The target is 30S ribosomal protein S20 from Rubrivirga.

Target sequence: MPQHKSAAKRVRQDAKRRLRNRYQKVRLRTLVKEIQSETDPADAQAKLNAAKAQIDRLAGRRVVHPNTAARVKSQLERHVQTLG

Starting nanobody, numbered sequentially along the chain: QVQLVETGGGLVQAGGSLRLSCAASGRTFTPGLMAWFRQAPGTEREFVALISYDGKTRYADSVKGRFVISRDNDKNMAYLQMNSLKSEDTAIYYCGAIPIDDDDDPTSADYYDYWGQGTQVTVSS

Nothing here was measured: all structures and binding effects are computational predictions.

## Mutant 1: G32Y and D113R

Problem: How does the starting nanobody, our first template, respond to G32Y in CDR1 and D113R in CDR3?

Solution: The mutant ranks far worse and cannot be placed reliably on the target. The template's D113 forms a salt bridge with target R29 and rests against K33, so arginine plausibly brings repulsion. Tyrosine may also crowd the spot where G32 grazes target R71.

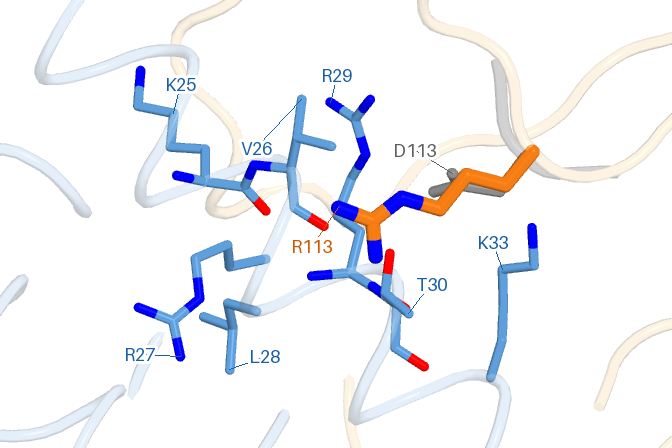
D113R laid onto the template's pose near target R29 and K33, with the old side chain gray, the new one orange and target residues blue. Each close-up shows one of several predicted models, with close polar atoms joined by dashes; only those that persist from model to model count as bonds in the text.

## Mutant 2: Y53E and Y114D

Problem: What happens with Y53E in CDR2 and Y114D in CDR3?

Solution: The modelled interaction gets weaker, and the pose is uncertain. The tyrosines lie against target R71 and K33, respectively. Acids might seem natural partners for these basic residues, but probably cannot replace the broad surface of a ring.

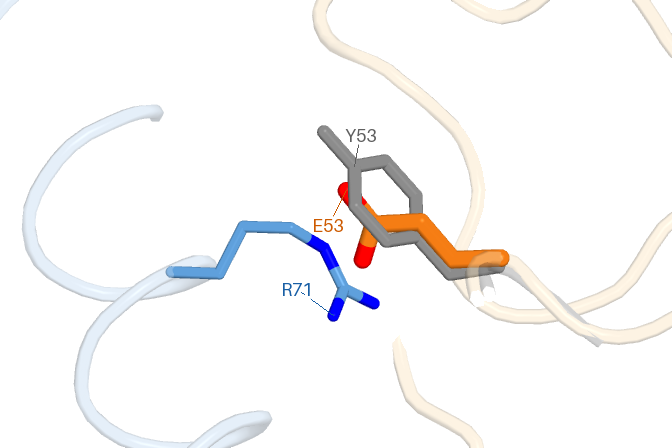
Y53E laid onto the template's pose beside target R71.

## Mutant 3: I100F and S108L

Problem: What do the CDR3 mutations I100F and S108L do?

Solution: They are predicted to strengthen binding, and this mutant becomes the template. I100 touched target L28, V64 and T68; F100 meets L28, R29, V32 and V72, suggesting that the ring suits this largely hydrophobic patch. L108 brushes target R22, where serine had no lasting contact, and binder D110 gains a backbone hydrogen bond to target R29. Either mutation could contribute.

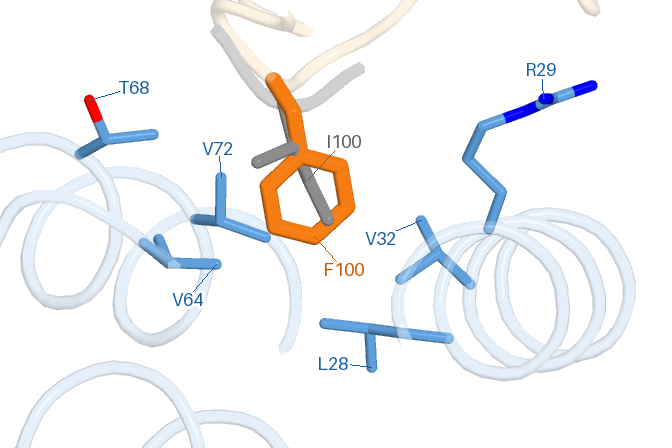
I100F among target L28, R29, V32, V64, T68 and V72.

## Mutant 4: G32N and P99N

Problem: How do G32N in CDR1 and P99N in CDR3 fare?

Solution: The pair is computed to be strongly unfavorable, with no dependable pose. In the template, G32 only skims target R71, and P99 skims V32, R71, V72 and Q75. Such light contacts do not explain the drop, though replacing glycine or proline can reshape a loop.

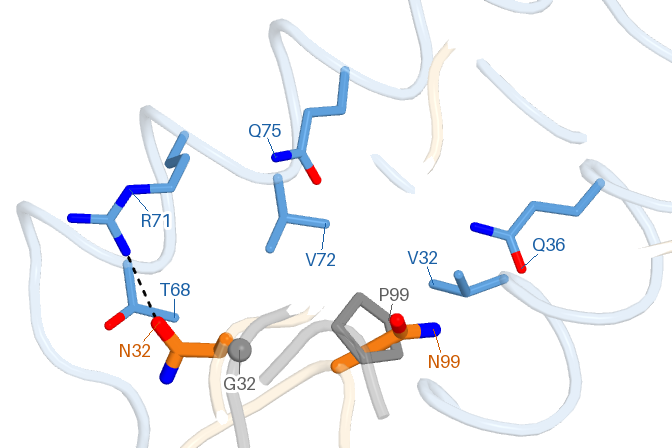
P99N and G32N near target V32, Q36, R71 and Q75.

## Mutant 5: Y53R and D113N

Problem: What is the effect of Y53R in CDR2 with D113N in CDR3?

Solution: The predicted effect is negative, and the binding mode is unresolved. Asparagine keeps the size of D113 but lacks the charge for its salt bridge with target R29. R53 would put a positive charge where tyrosine lay against target R71. Both could hurt.

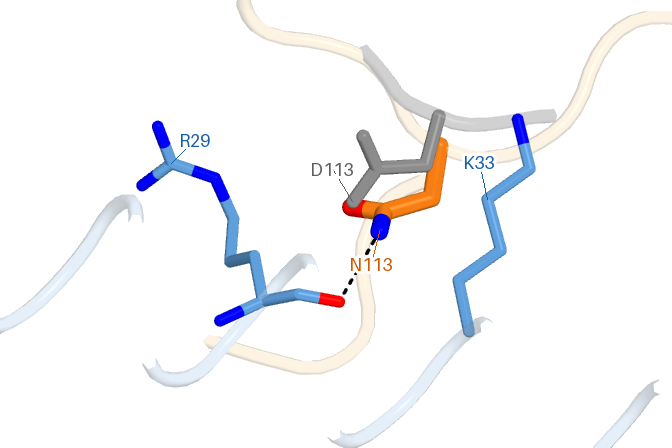
D113N beside target R29 and K33.

## Mutant 6: P99V and D113N

Problem: What if D113N is paired with P99V instead?

Solution: This mutant ranks worse and has no trustworthy pose. Valine replaces a proline that only lightly touched the target. The missing charge opposite target R29 is shared with the previous mutant, making it a reasonable suspect.

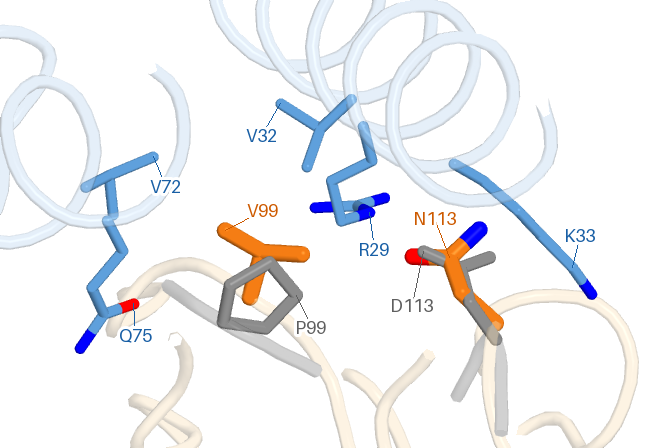
P99V and D113N near target R29, V32, K33 and Q75.

## Mutant 7: D102M and D105E

Problem: How do D102M and D105E, both in CDR3, affect the design?

Solution: They are predicted to weaken binding, leaving the pose in doubt. Methionine cannot keep the salt bridge from D102 to target K25. That seems the likelier cause, since D105 hardly reaches target R22 and glutamate preserves its charge.

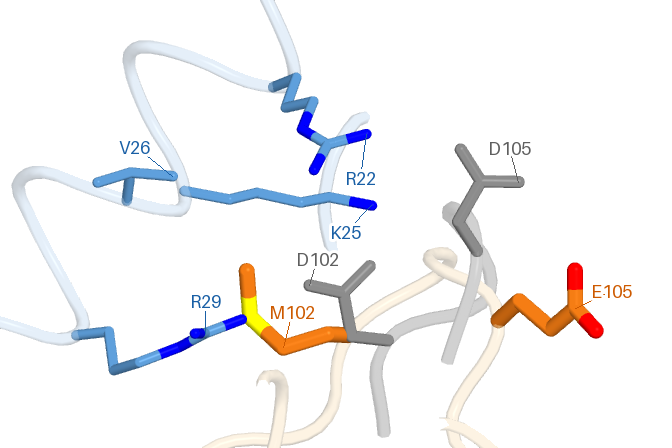
D102M and D105E near target R22 and K25.

## Mutant 8: I98A and P99N

Problem: What comes of combining I98A and P99N in CDR3?

Solution: The modelled interaction gets much stronger, giving a new template. Where proline made glancing contacts, N99 rests on target V32, hydrogen bonds to Q36 and Q75, and makes a backbone hydrogen bond to R71. Its amide seems well matched to the glutamines. Elsewhere, binder F100 touches target V64 and binder Y114 bonds to target Q36, while binder T28 loses its hydrogen bond to target H79.

Neither I98 nor A98 holds a steady target contact. Since P99N fared badly alongside G32N, context evidently matters: alanine may give the loop room, or G32N may have masked a benefit.

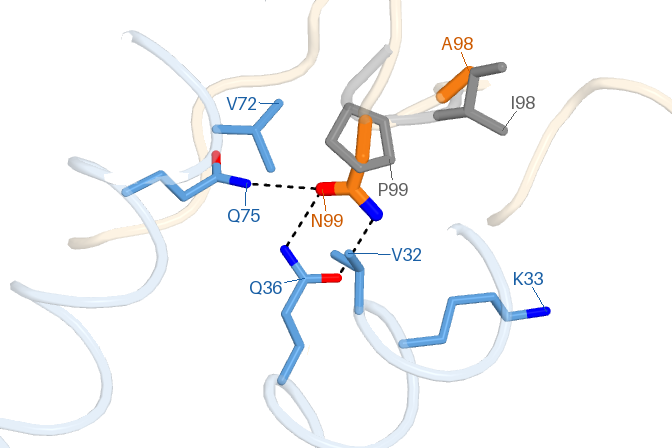
P99N and I98A near target V32, Q36 and Q75.

## Mutant 9: T30N and F100E

Problem: How does the template respond to T30N in CDR1 and F100E in CDR3?

Solution: The mutant ranks far worse, without a credible docked position. Glutamate would put a charge in the patch F100 covers, including target L28, V32, V64 and V72, which is probably costly. T30N may also disturb the threonine's hydrogen bond to target Q75.

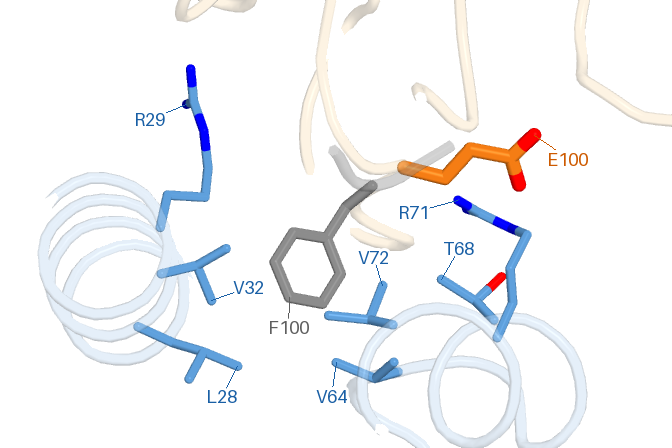
F100E laid onto the template's pose among target L28, V32, V64 and V72.

## Mutant 10: G32R and N99I

Problem: What do G32R in CDR1 and N99I in CDR3 do together?

Solution: The predicted effect is strongly negative, and no clear pose emerges. Isoleucine's side chain cannot reproduce the hydrogen bonds from N99 to target Q36 and Q75. R32 would add bulk and like charge near target R71.

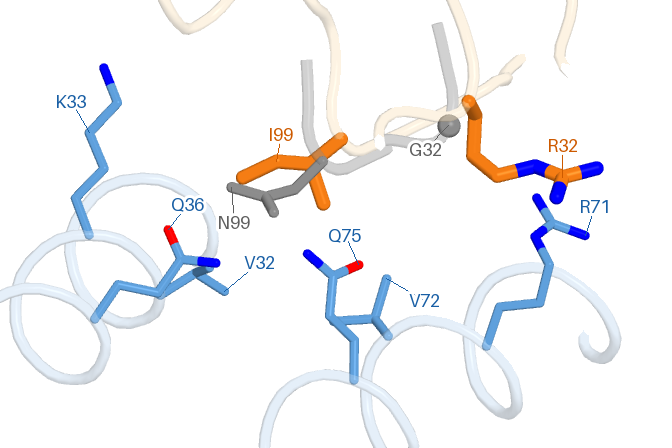
N99I and G32R near target Q36, R71 and Q75.

## Mutant 11: D102N and Y114W

Problem: Where do the CDR3 mutations D102N and Y114W lead?

Solution: They are predicted to weaken binding greatly. N102 still touches target K25, but the salt bridge is gone. W114 lies against target K33 instead of hydrogen bonding to Q36 as tyrosine did, and binder N99 loses its own bond to Q36. Binder T28 regains its bond to target H79, apparently too little to compensate.

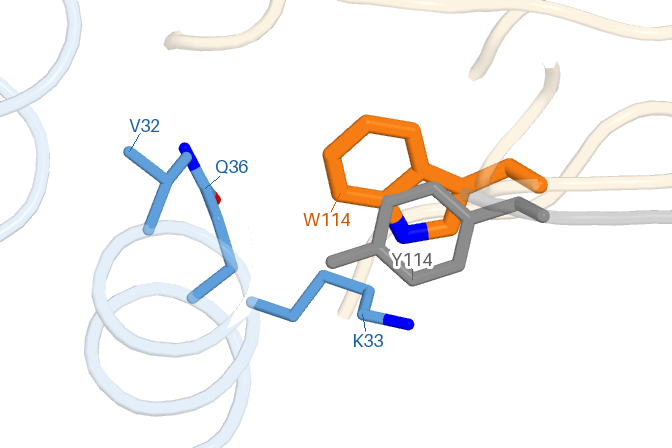
Y114W near target V32, K33 and Q36.

## Mutant 12: P106G and Y111K

Problem: What happens with P106G and Y111K in CDR3?

Solution: The pair is computed to be favorable and is carried into the template. K111 keeps the backbone hydrogen bond to target R29 but loses tyrosine's hydrogen bond to R22. Position 106 has no persistent target contact before or after. The contacts do not account for the gain; a more flexible loop is one possibility.

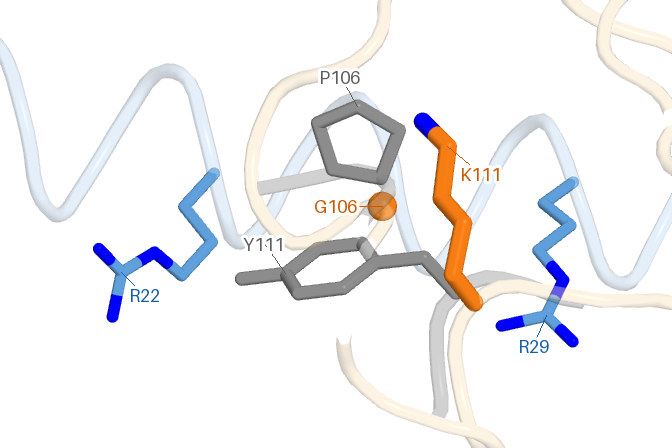
Y111K and P106G with target R22 and R29.

## Mutant 13: P31Y and D113Q

Problem: How do P31Y in CDR1 and D113Q in CDR3 fare?

Solution: The modelled interaction gets much weaker. Y31, like proline, only grazes target R71. Q113 still touches target R29 and makes a backbone hydrogen bond to K33, but loses the salt bridge. Binder F29 newly meets target Q36, Q75 and L76, while binder T30 and N99 lose hydrogen bonds to the glutamines. The added packing seems a poor trade for these polar contacts.

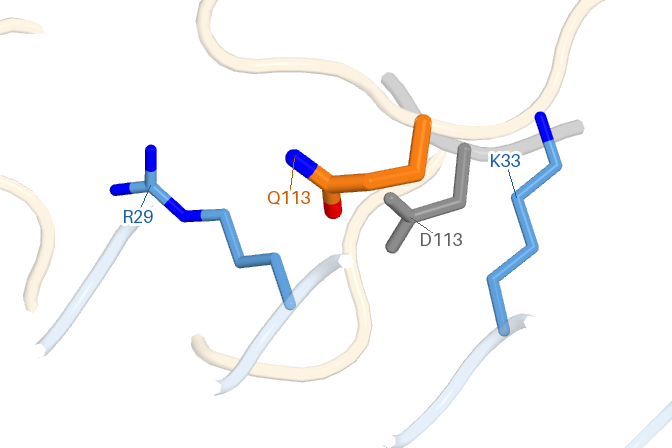
D113Q beside target R29 and K33.

## Mutant 14: N99R and Y112F

Problem: What is the effect of N99R and Y112F in CDR3?

Solution: The mutant ranks far worse. R99 keeps the bonds to target R71 and Q75, but merely rests against Q36. F112 loses tyrosine's backbone hydrogen bond to target R29, hinting at a shifted loop. Binder Y114 also lets go of target Q36, and binder T30 loses a bond to target Q75. These losses appear to outweigh a new salt bridge from binder D113 to target K33.

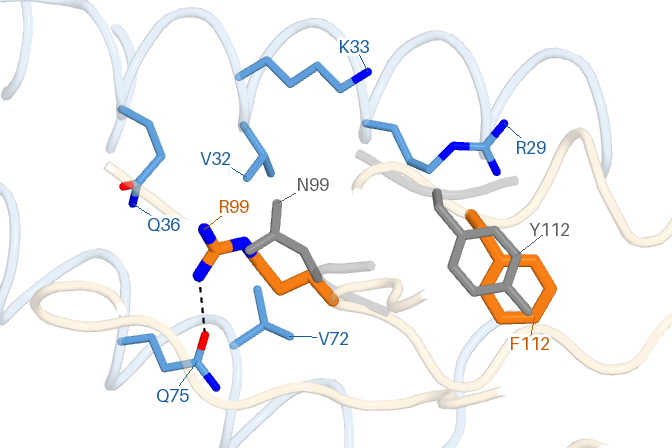
N99R and Y112F near target R29, V32, Q36 and Q75.

## Mutant 15: P31Q and D113P

Problem: What about P31Q in CDR1 with D113P in CDR3?

Solution: The pair is computed to be highly unfavorable, and the pose is unreliable. P113 cannot form the salt bridge to target R29 and restricts the backbone. P31 scarcely touches target R71, but its rigidity may help shape CDR1.

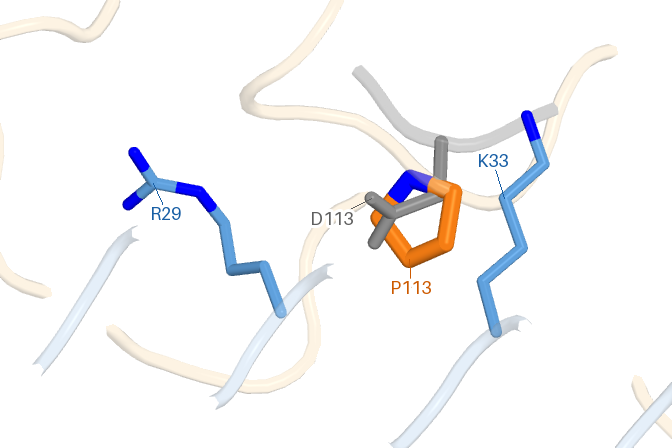
D113P beside target R29 and K33.

## Mutant 16: G32R and Y114I

Problem: How does the template respond to G32R in CDR1 and Y114I in CDR3?

Solution: Predicted binding is much weaker, with no settled pose. Isoleucine lacks the ring and hydroxyl with which Y114 can lean on and hydrogen bond to target Q36. R32 may again crowd the space near target R71.

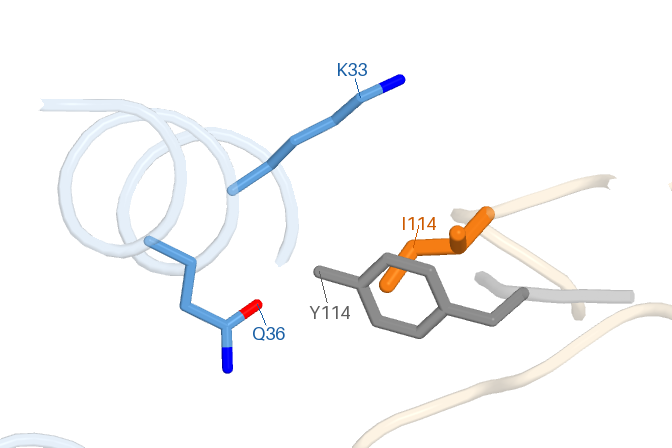
Y114I near target K33 and Q36.

## What the target wants

The best design is mutant 12, carrying I98A, P99N, I100F, P106G, S108L and Y111K. It ranks far better than the start, and its interface is predicted with confidence.

Final sequence: QVQLVETGGGLVQAGGSLRLSCAASGRTFTPGLMAWFRQAPGTEREFVALISYDGKTRYADSVKGRFVISRDNDKNMAYLQMNSLKSEDTAIYYCGAANFDDDDDGTLADKYDYWGQGTQVTVSS

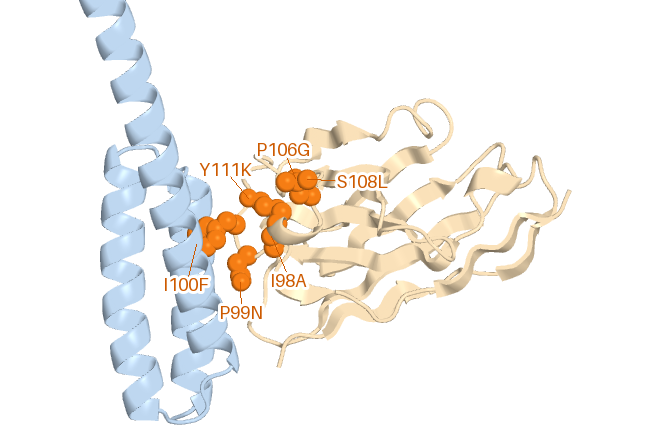
The final complex, with the target pale blue, the binder pale orange and side chains that differ from the start as orange spheres.

Mutations came in pairs, so individual preferences are inferences. The predictions favor an aromatic F100 on the target's L28, V32, V64 and V72 patch, and a small amide at binder position 99, alongside A98, reaching target Q36 and Q75. They favor acids facing the target's basic residues: D113 for R29, and D102 and D104 for K25.

Around this core, binder Y53 lies against target R71 and binder Y114 bonds to target Q36. Binder T28 meets target R78 and H79, binder T30 bonds to target R71 and Q75, and binder residues 110 to 112 hold target R29 through backbone hydrogen bonds.

The predictions argue against removing the charge of D102 or D113, putting a charge at position 100, or replacing Y53 or Y114. They also favor leaving P31 and G32 alone: both hardly touch the target, yet every mutant that changes either ranks far worse.